Interviewer: What is the target, and where does the binder sit?

Designer: It is diphthamide biosynthesis protein 4 from Echinacea. The site runs along its helical residues from H69 to L84, and takes in loop residues such as R108 and a strand at S132 to Y134. All structures and outcomes here are computed predictions, and real binding may differ.

Interviewer: The target's sequence is MQPAPDEDLYTILESSSSASYQELKANYRKLILKYHPDKLNEEERDVSSFEFQRLDQAWKILSNPGLRHQYDTQQRADQLTSALVHDEIELHEMTWHQDDLTYIYPCRCGGDYTLSRNHASGSRTVNCSNCSLYINVSVEQQPDKSTQNDMTKR

The starting helical minibinder is SRMERMLRFLAEHVRPIMDLVRDIIAMLERYYGDDPELREDIEEFEELFREYEEAFEELMEARDPEGMRELMRELNDLEQQLAEKYQEIARLVQ

Structure prediction before any mutation:
């Protein structure tokens, strides 16, 4: 029923996000004719029906000014969230501090990202101690997990 | 070095963020500029961006490392505030 998540409705209509109503309408009309289900074989008809529904949903939203405004506003929210700065680093890029049993990585604000050894597994999000930034720390390979998981039966 | 990391950050992130926020402000004013229920939120967003622009301009003129670090912290905090405020506006228009 709904268009697939993350599909850009302007891309579905092969249009710019700045397109006028008339440009959107012209592109919609062109695409509807291209994917009309009555002129295709059975396999093409199945794909065309999906494309036809995508076109119809995009047109319903983008042809209505209020719905278009809501859509555009949400798309910009997603864009802005995606543009937030996130460093992605591997654990070995952090500095090990034996006294505290922590890994430390400098934040560009002058503060630090601190990750305790107990939490250094898998992919971890670490917040800066001084500002709102965060990093994702990946542990590509654990140094030898020599202990077997025997605390349950052995 | 820290200086090289700061310059790379400016080249890769701050300018695109400023362009995006300028486009967002233009859209908000065009779509909702006369909406009395959103006016205050839009003005708050615009004020946050002005602070962001000012911090960026000061960073481009800074010559001491401590001042640059402080301005980078301010930019990072303003980026988060911009995102949070815009998410609030986006929820209100739904």

Is this binder improved by H13F, Y86F and A90D?

Designer: It appears not; predicted binding is far worse, with no reliable pose. On binder helix 3, Y86 loses the hydroxyl that bonds to the target's T73 backbone, and D90 puts a charge beside target T73, Q74 and A77. Either could hurt, as could F13 on helix 1.

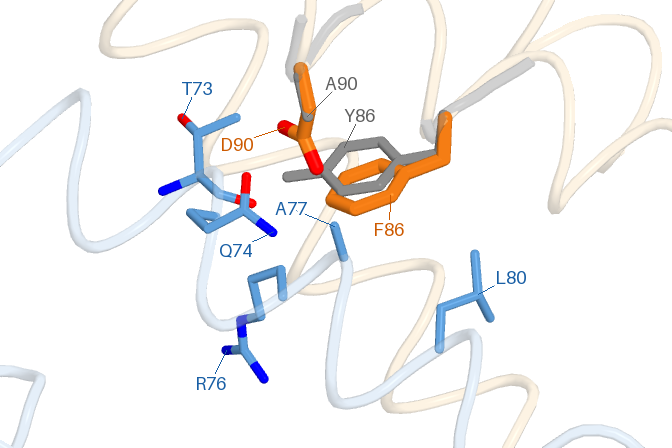
Y86F and A90D, overlaid on the earlier pose near target T73, A77 and L80, with old side chains gray, new ones orange and target residues blue. Here and below, any dashes link polar atoms that lie close in one sampled model; a bond that most other predictions lack is treated as absent in the text.

Interviewer: If we introduce D23N, Y31L and R69K, should we expect improvement?

Designer: No, expect a decline. Y31, on binder helix 1, lies against target H69 and D72 and hydrogen-bonds to D72. Leucine keeps only H69. The other mutations remove marginal contacts, so the tyrosine is the likeliest loss.

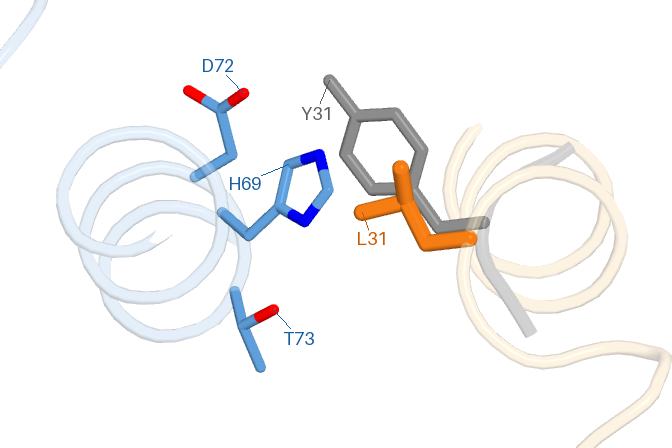
Y31L beside target H69, D72 and T73.

Interviewer: Does Q80V with Y86L bind more poorly, as my colleague thinks?

Designer: No, it is predicted to bind more strongly, and becomes the best design so far. Binder V80 still touches target S132. L86 gives up target T73 but keeps R76, A77 and L80, while binder F45 reaches target L80 and binder Q87 gains hydrogen bonds to target Q74 and the A77 backbone. Perhaps the smaller leucine lets the helices settle together, though valine may contribute.

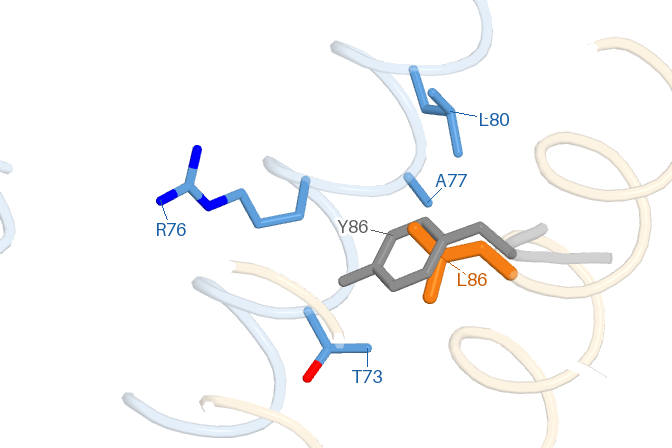
Y86L among target T73, R76, A77 and L80.

Interviewer: Does adding H13E and M72G make it bind more tightly?

Designer: No, about as tightly in the prediction, so neither is kept. Binder position 13 trades a hydrogen bond to target R108 for a salt bridge, while glycine drops the methionine's contact with target C109. Gain and loss may cancel, or both may be small.

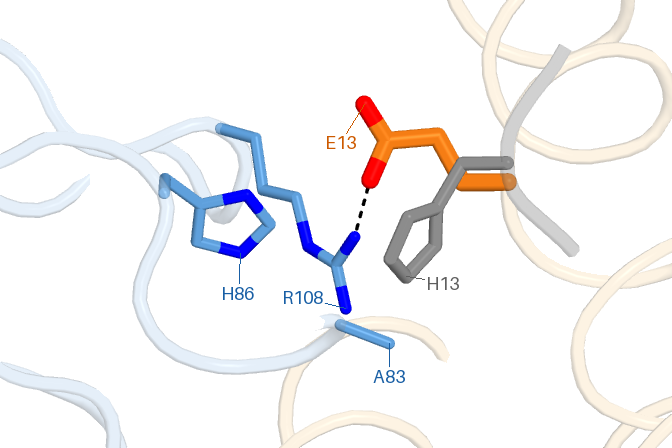
H13E near target A83, H86 and R108.

Interviewer: Is the best design so far improved by F9A with H13E?

Designer: It appears not; predicted binding holds level. Binder E13 again pairs with target R108, but alanine on helix 1 cannot reach that arginine as F9 does. The ring seems dispensable here.

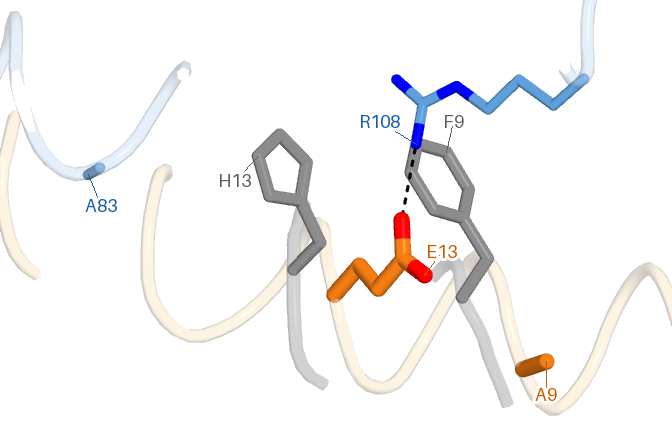
H13E and F9A near target A83 and R108.

Interviewer: Should we expect a gain from L20Y and E79L?

Designer: No, expect no meaningful change. On binder helix 1, tyrosine keeps target Q79 and L80, adds R76 and hydrogen-bonds to Q79. On helix 3, L79 keeps target L84 but forfeits the salt bridge to R108, possibly offsetting that.

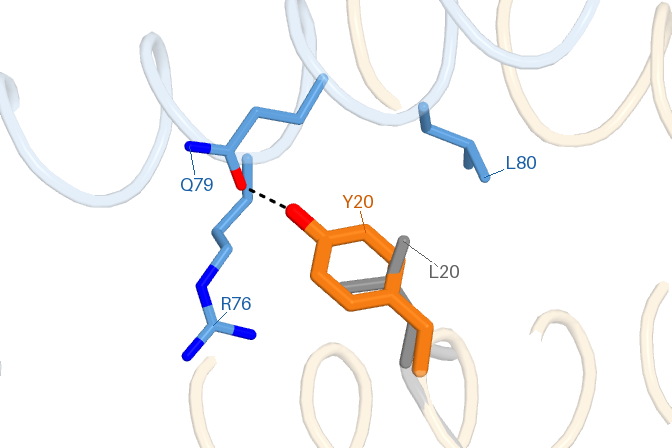
L20Y against target R76, Q79 and L80.

Interviewer: My colleague suspects that L10I, H13E and D23E weaken binding. Do they?

Designer: No, predicted binding is comparable. Binder E13 and E23 form salt bridges with target R108 and R76 respectively, I10 makes no lasting contact, and binder F9 leaves R108. Exposed charge pairs often yield little, because water already satisfies both partners.

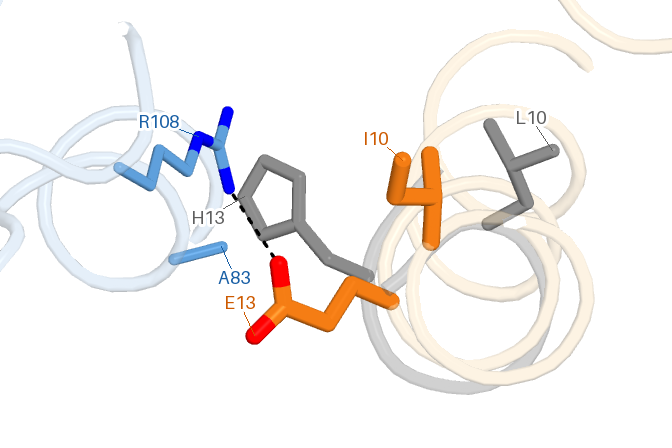
H13E and L10I near target A83 and R108.

Interviewer: Does the F9L, E79D variant bind more tightly?

Designer: No, far less tightly by prediction, and no dependable pose emerges. Binder F9 touches target R108, while E79 reaches both R108 and L84. Shorter aspartate might strand a charge beside that leucine. But earlier steps tolerate losing either side chain, so the old contacts don't explain the collapse.

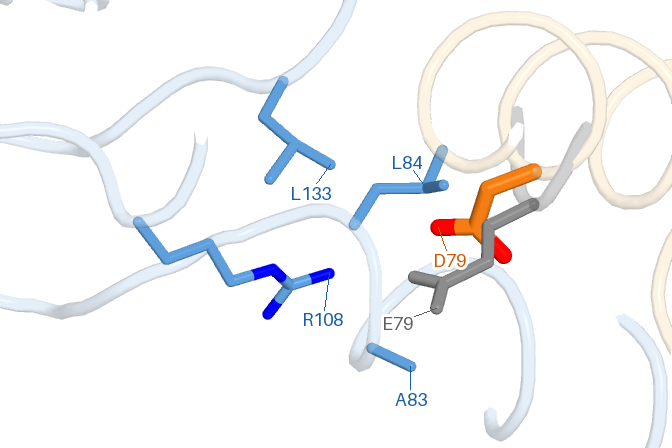
E79D, overlaid on the earlier pose near target A83, L84, R108 and L133.

Interviewer: Is the binder improved by F9A, L10I and P16Q?

Designer: It appears not; the predicted strength stays similar. Binder I10 takes over from F9 against target R108, and position 16 remains uninvolved. Binder N76 loses its hydrogen bond to R108, suggesting that contacts there can be reshuffled cheaply.

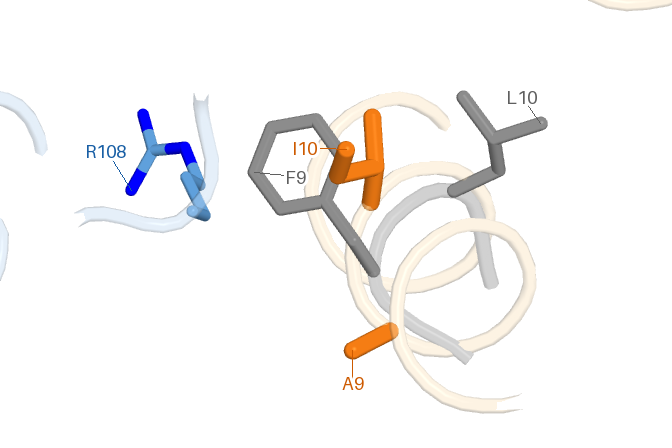
L10I and F9A beside target R108, with the old binder overlaid on the new pose.

Interviewer: If we introduce I24V and E79I, should it improve?

Designer: No, expect much the same. Shortening binder I24 keeps target R76 but loses L80. Meanwhile I79 surrenders the R108 salt bridge and covers target L80 and L84, so one hydrophobic contact may replace another.

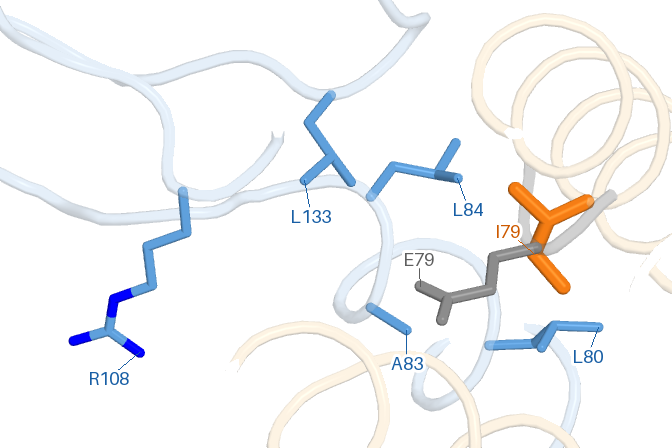
E79I near target L80, A83, L84, R108 and L133.

Interviewer: Is my colleague right that Y31K, L86T and I89V bind more poorly?

Designer: Yes, the predicted drop is large. Binder K31 keeps target H69 but loses D72, despite its opposite charge. Smaller, polar T86 loses target R76, and V89 no longer grazes target T73. Binder M27 and F45 also shed contacts, so the grip on the target helix probably loosens in several places.

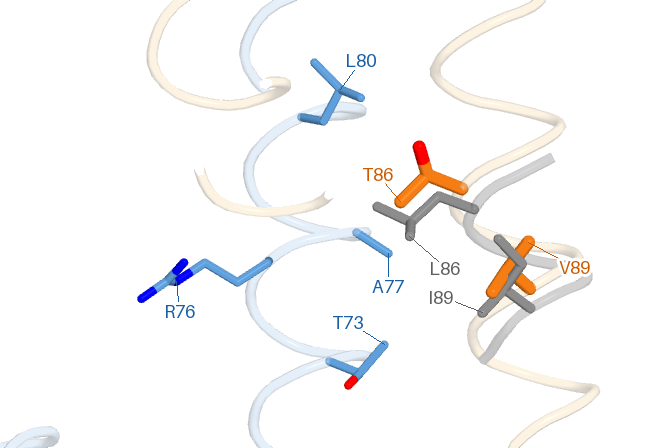
L86T and I89V near target T73, R76, A77 and L80.

Interviewer: Do V80E and L82A give tighter binding?

Designer: No, predicted binding is much weaker, with no trustworthy pose. Binder V80 rests on target S132, near L84 and L133, where a charge may be unwelcome. Binder L82 only brushes target L80, but might support the binder's own fold.

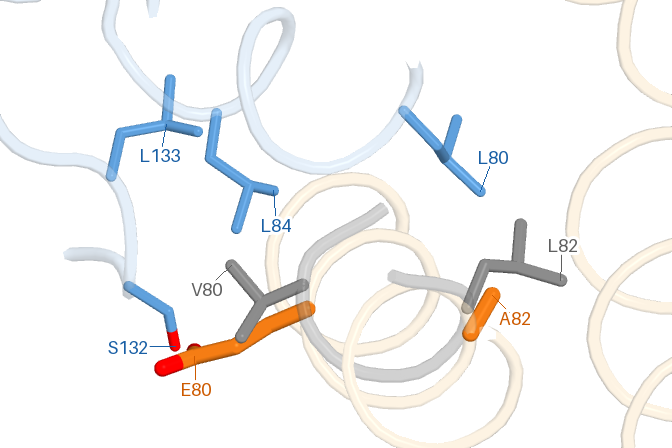
V80E and L82A, overlaid on the earlier pose near target L80, L84, S132 and L133.

Interviewer: Is the binder improved by R69H and D77N?

Designer: It appears not; the prediction is essentially unchanged. Binder N77 keeps the aspartate's hydrogen bonds to target S132, so these seem not to need a charge. Binder position 69 skims target C109 either way.

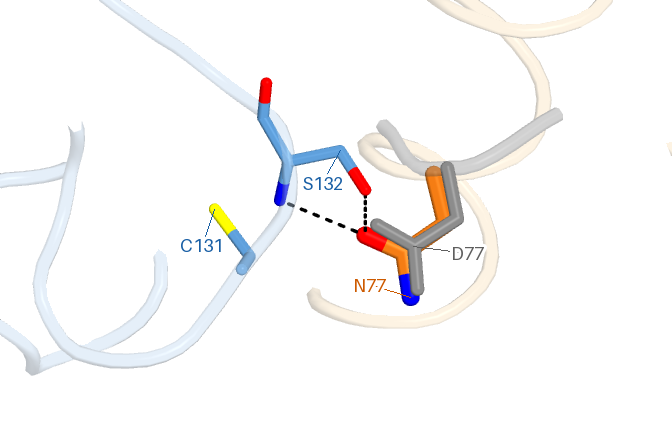
D77N beside target C131 and S132.

Interviewer: Should we expect N76S, L82F and A83L to help?

Designer: No, expect a steep decline. Binder S76 loses target R108 and L133 and scarcely reaches C131, while F82 stays peripheral. Binder L83 touches target L80 and L84 as alanine does, but its bulk may wedge the helices apart: binder F45 and Q87 lose the contacts they gained earlier.

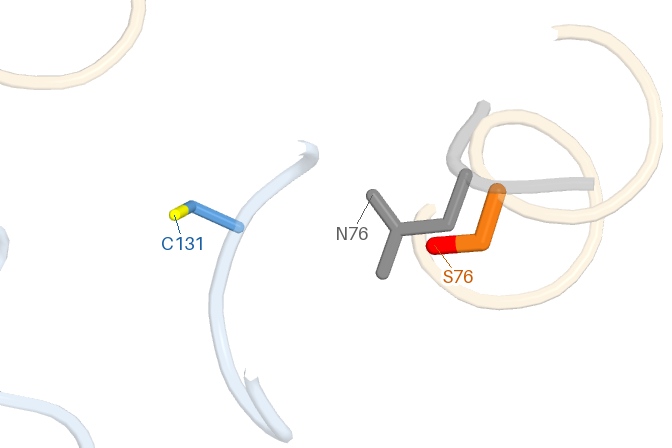
N76S near target C131, with the old binder overlaid on the new pose.

Interviewer: My colleague expects poorer binding from Y32M and L86F. Do you agree?

Designer: Yes, predicted binding falls. Binder F86 adds target T73 to leucine's contacts, but M32 hardly reaches target H69, and binder M27 and Y31 lose contacts with target D72. The ring may displace helix 1, or Y32 may be needed to hold it.

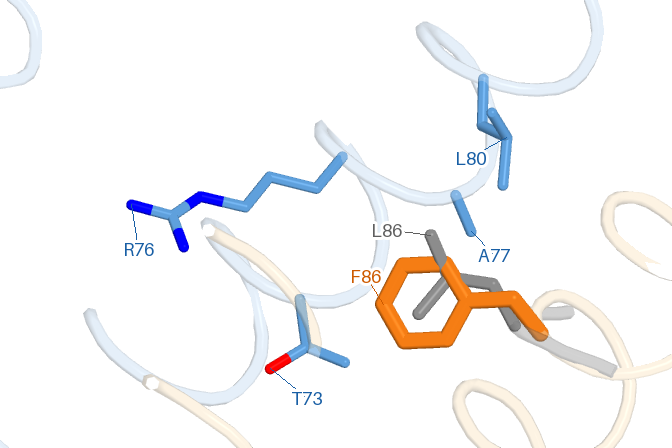
L86F among target T73, R76, A77 and L80.

Interviewer: Does the D23E, N76H, E79H variant bind more tightly?

Designer: Yes, more tightly by prediction, and these mutations are kept. Binder E23 forms a salt bridge with target R76. Both histidines forgo target R108: H76 moves onto Y134, while H79 nestles against L80, A83 and L84 and hydrogen-bonds to the L80 backbone. The pose shifts, bringing binder F9 onto target C109 and L133, and binder L10 onto C131. An earlier variant with D23E shows no gain, which points toward the histidines without isolating them.

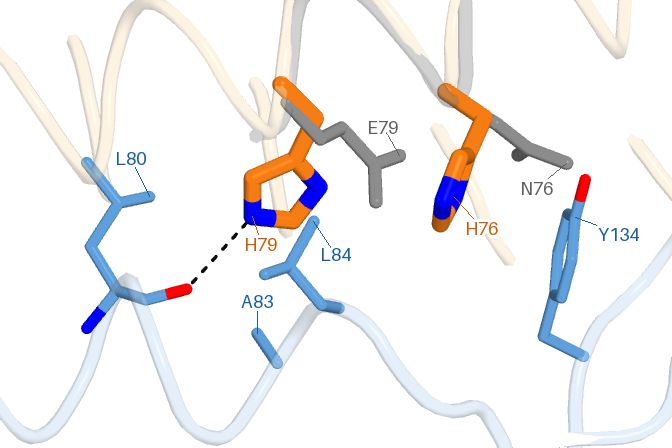
E79H and N76H near target L80, A83, L84 and Y134, with the old binder overlaid on the new pose.

Interviewer: Which design is best overall?

Designer: That one, carrying D23E, N76H, E79H, Q80V and Y86L. It is predicted to bind far better than the start, with a confidently modelled interface.

Its sequence is SRMERMLRFLAEHVRPIMDLVREIIAMLERYYGDDPELREDIEEFEELFREYEEAFEELMEARDPEGMRELMRELHDLHVQLAEKLQEIARLVQ

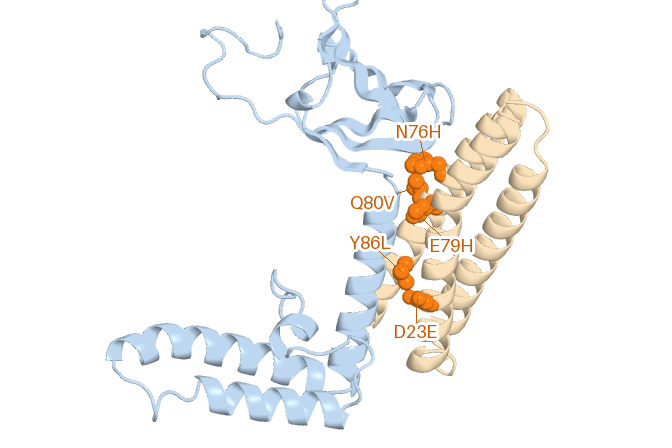
The final complex, with the target pale blue, the binder pale orange and the mutated side chains as orange spheres.

Interviewer: So what does this target want?

Designer: The predictions favor hydrophobic cover along its helix, especially around L80, from binder L20, I24, M27, F45, A83 and L86. Polar anchors flank that patch: binder Y31 bonds to target D72, Y32 to the H69 backbone, and Q87 to Q74, D78 and T81. They also favor binder H79 and V80 at target L84, with H76, F9 and L10 against the target's strand.

Extra salt bridges to target R108 bring no evident gain. Treat with caution replacing binder Y31, a ring or threonine at 86, bulk at 83, aspartate at 79 or 90, and glutamate at 80. Each appears only in variants predicted to bind worse, though always alongside other mutations.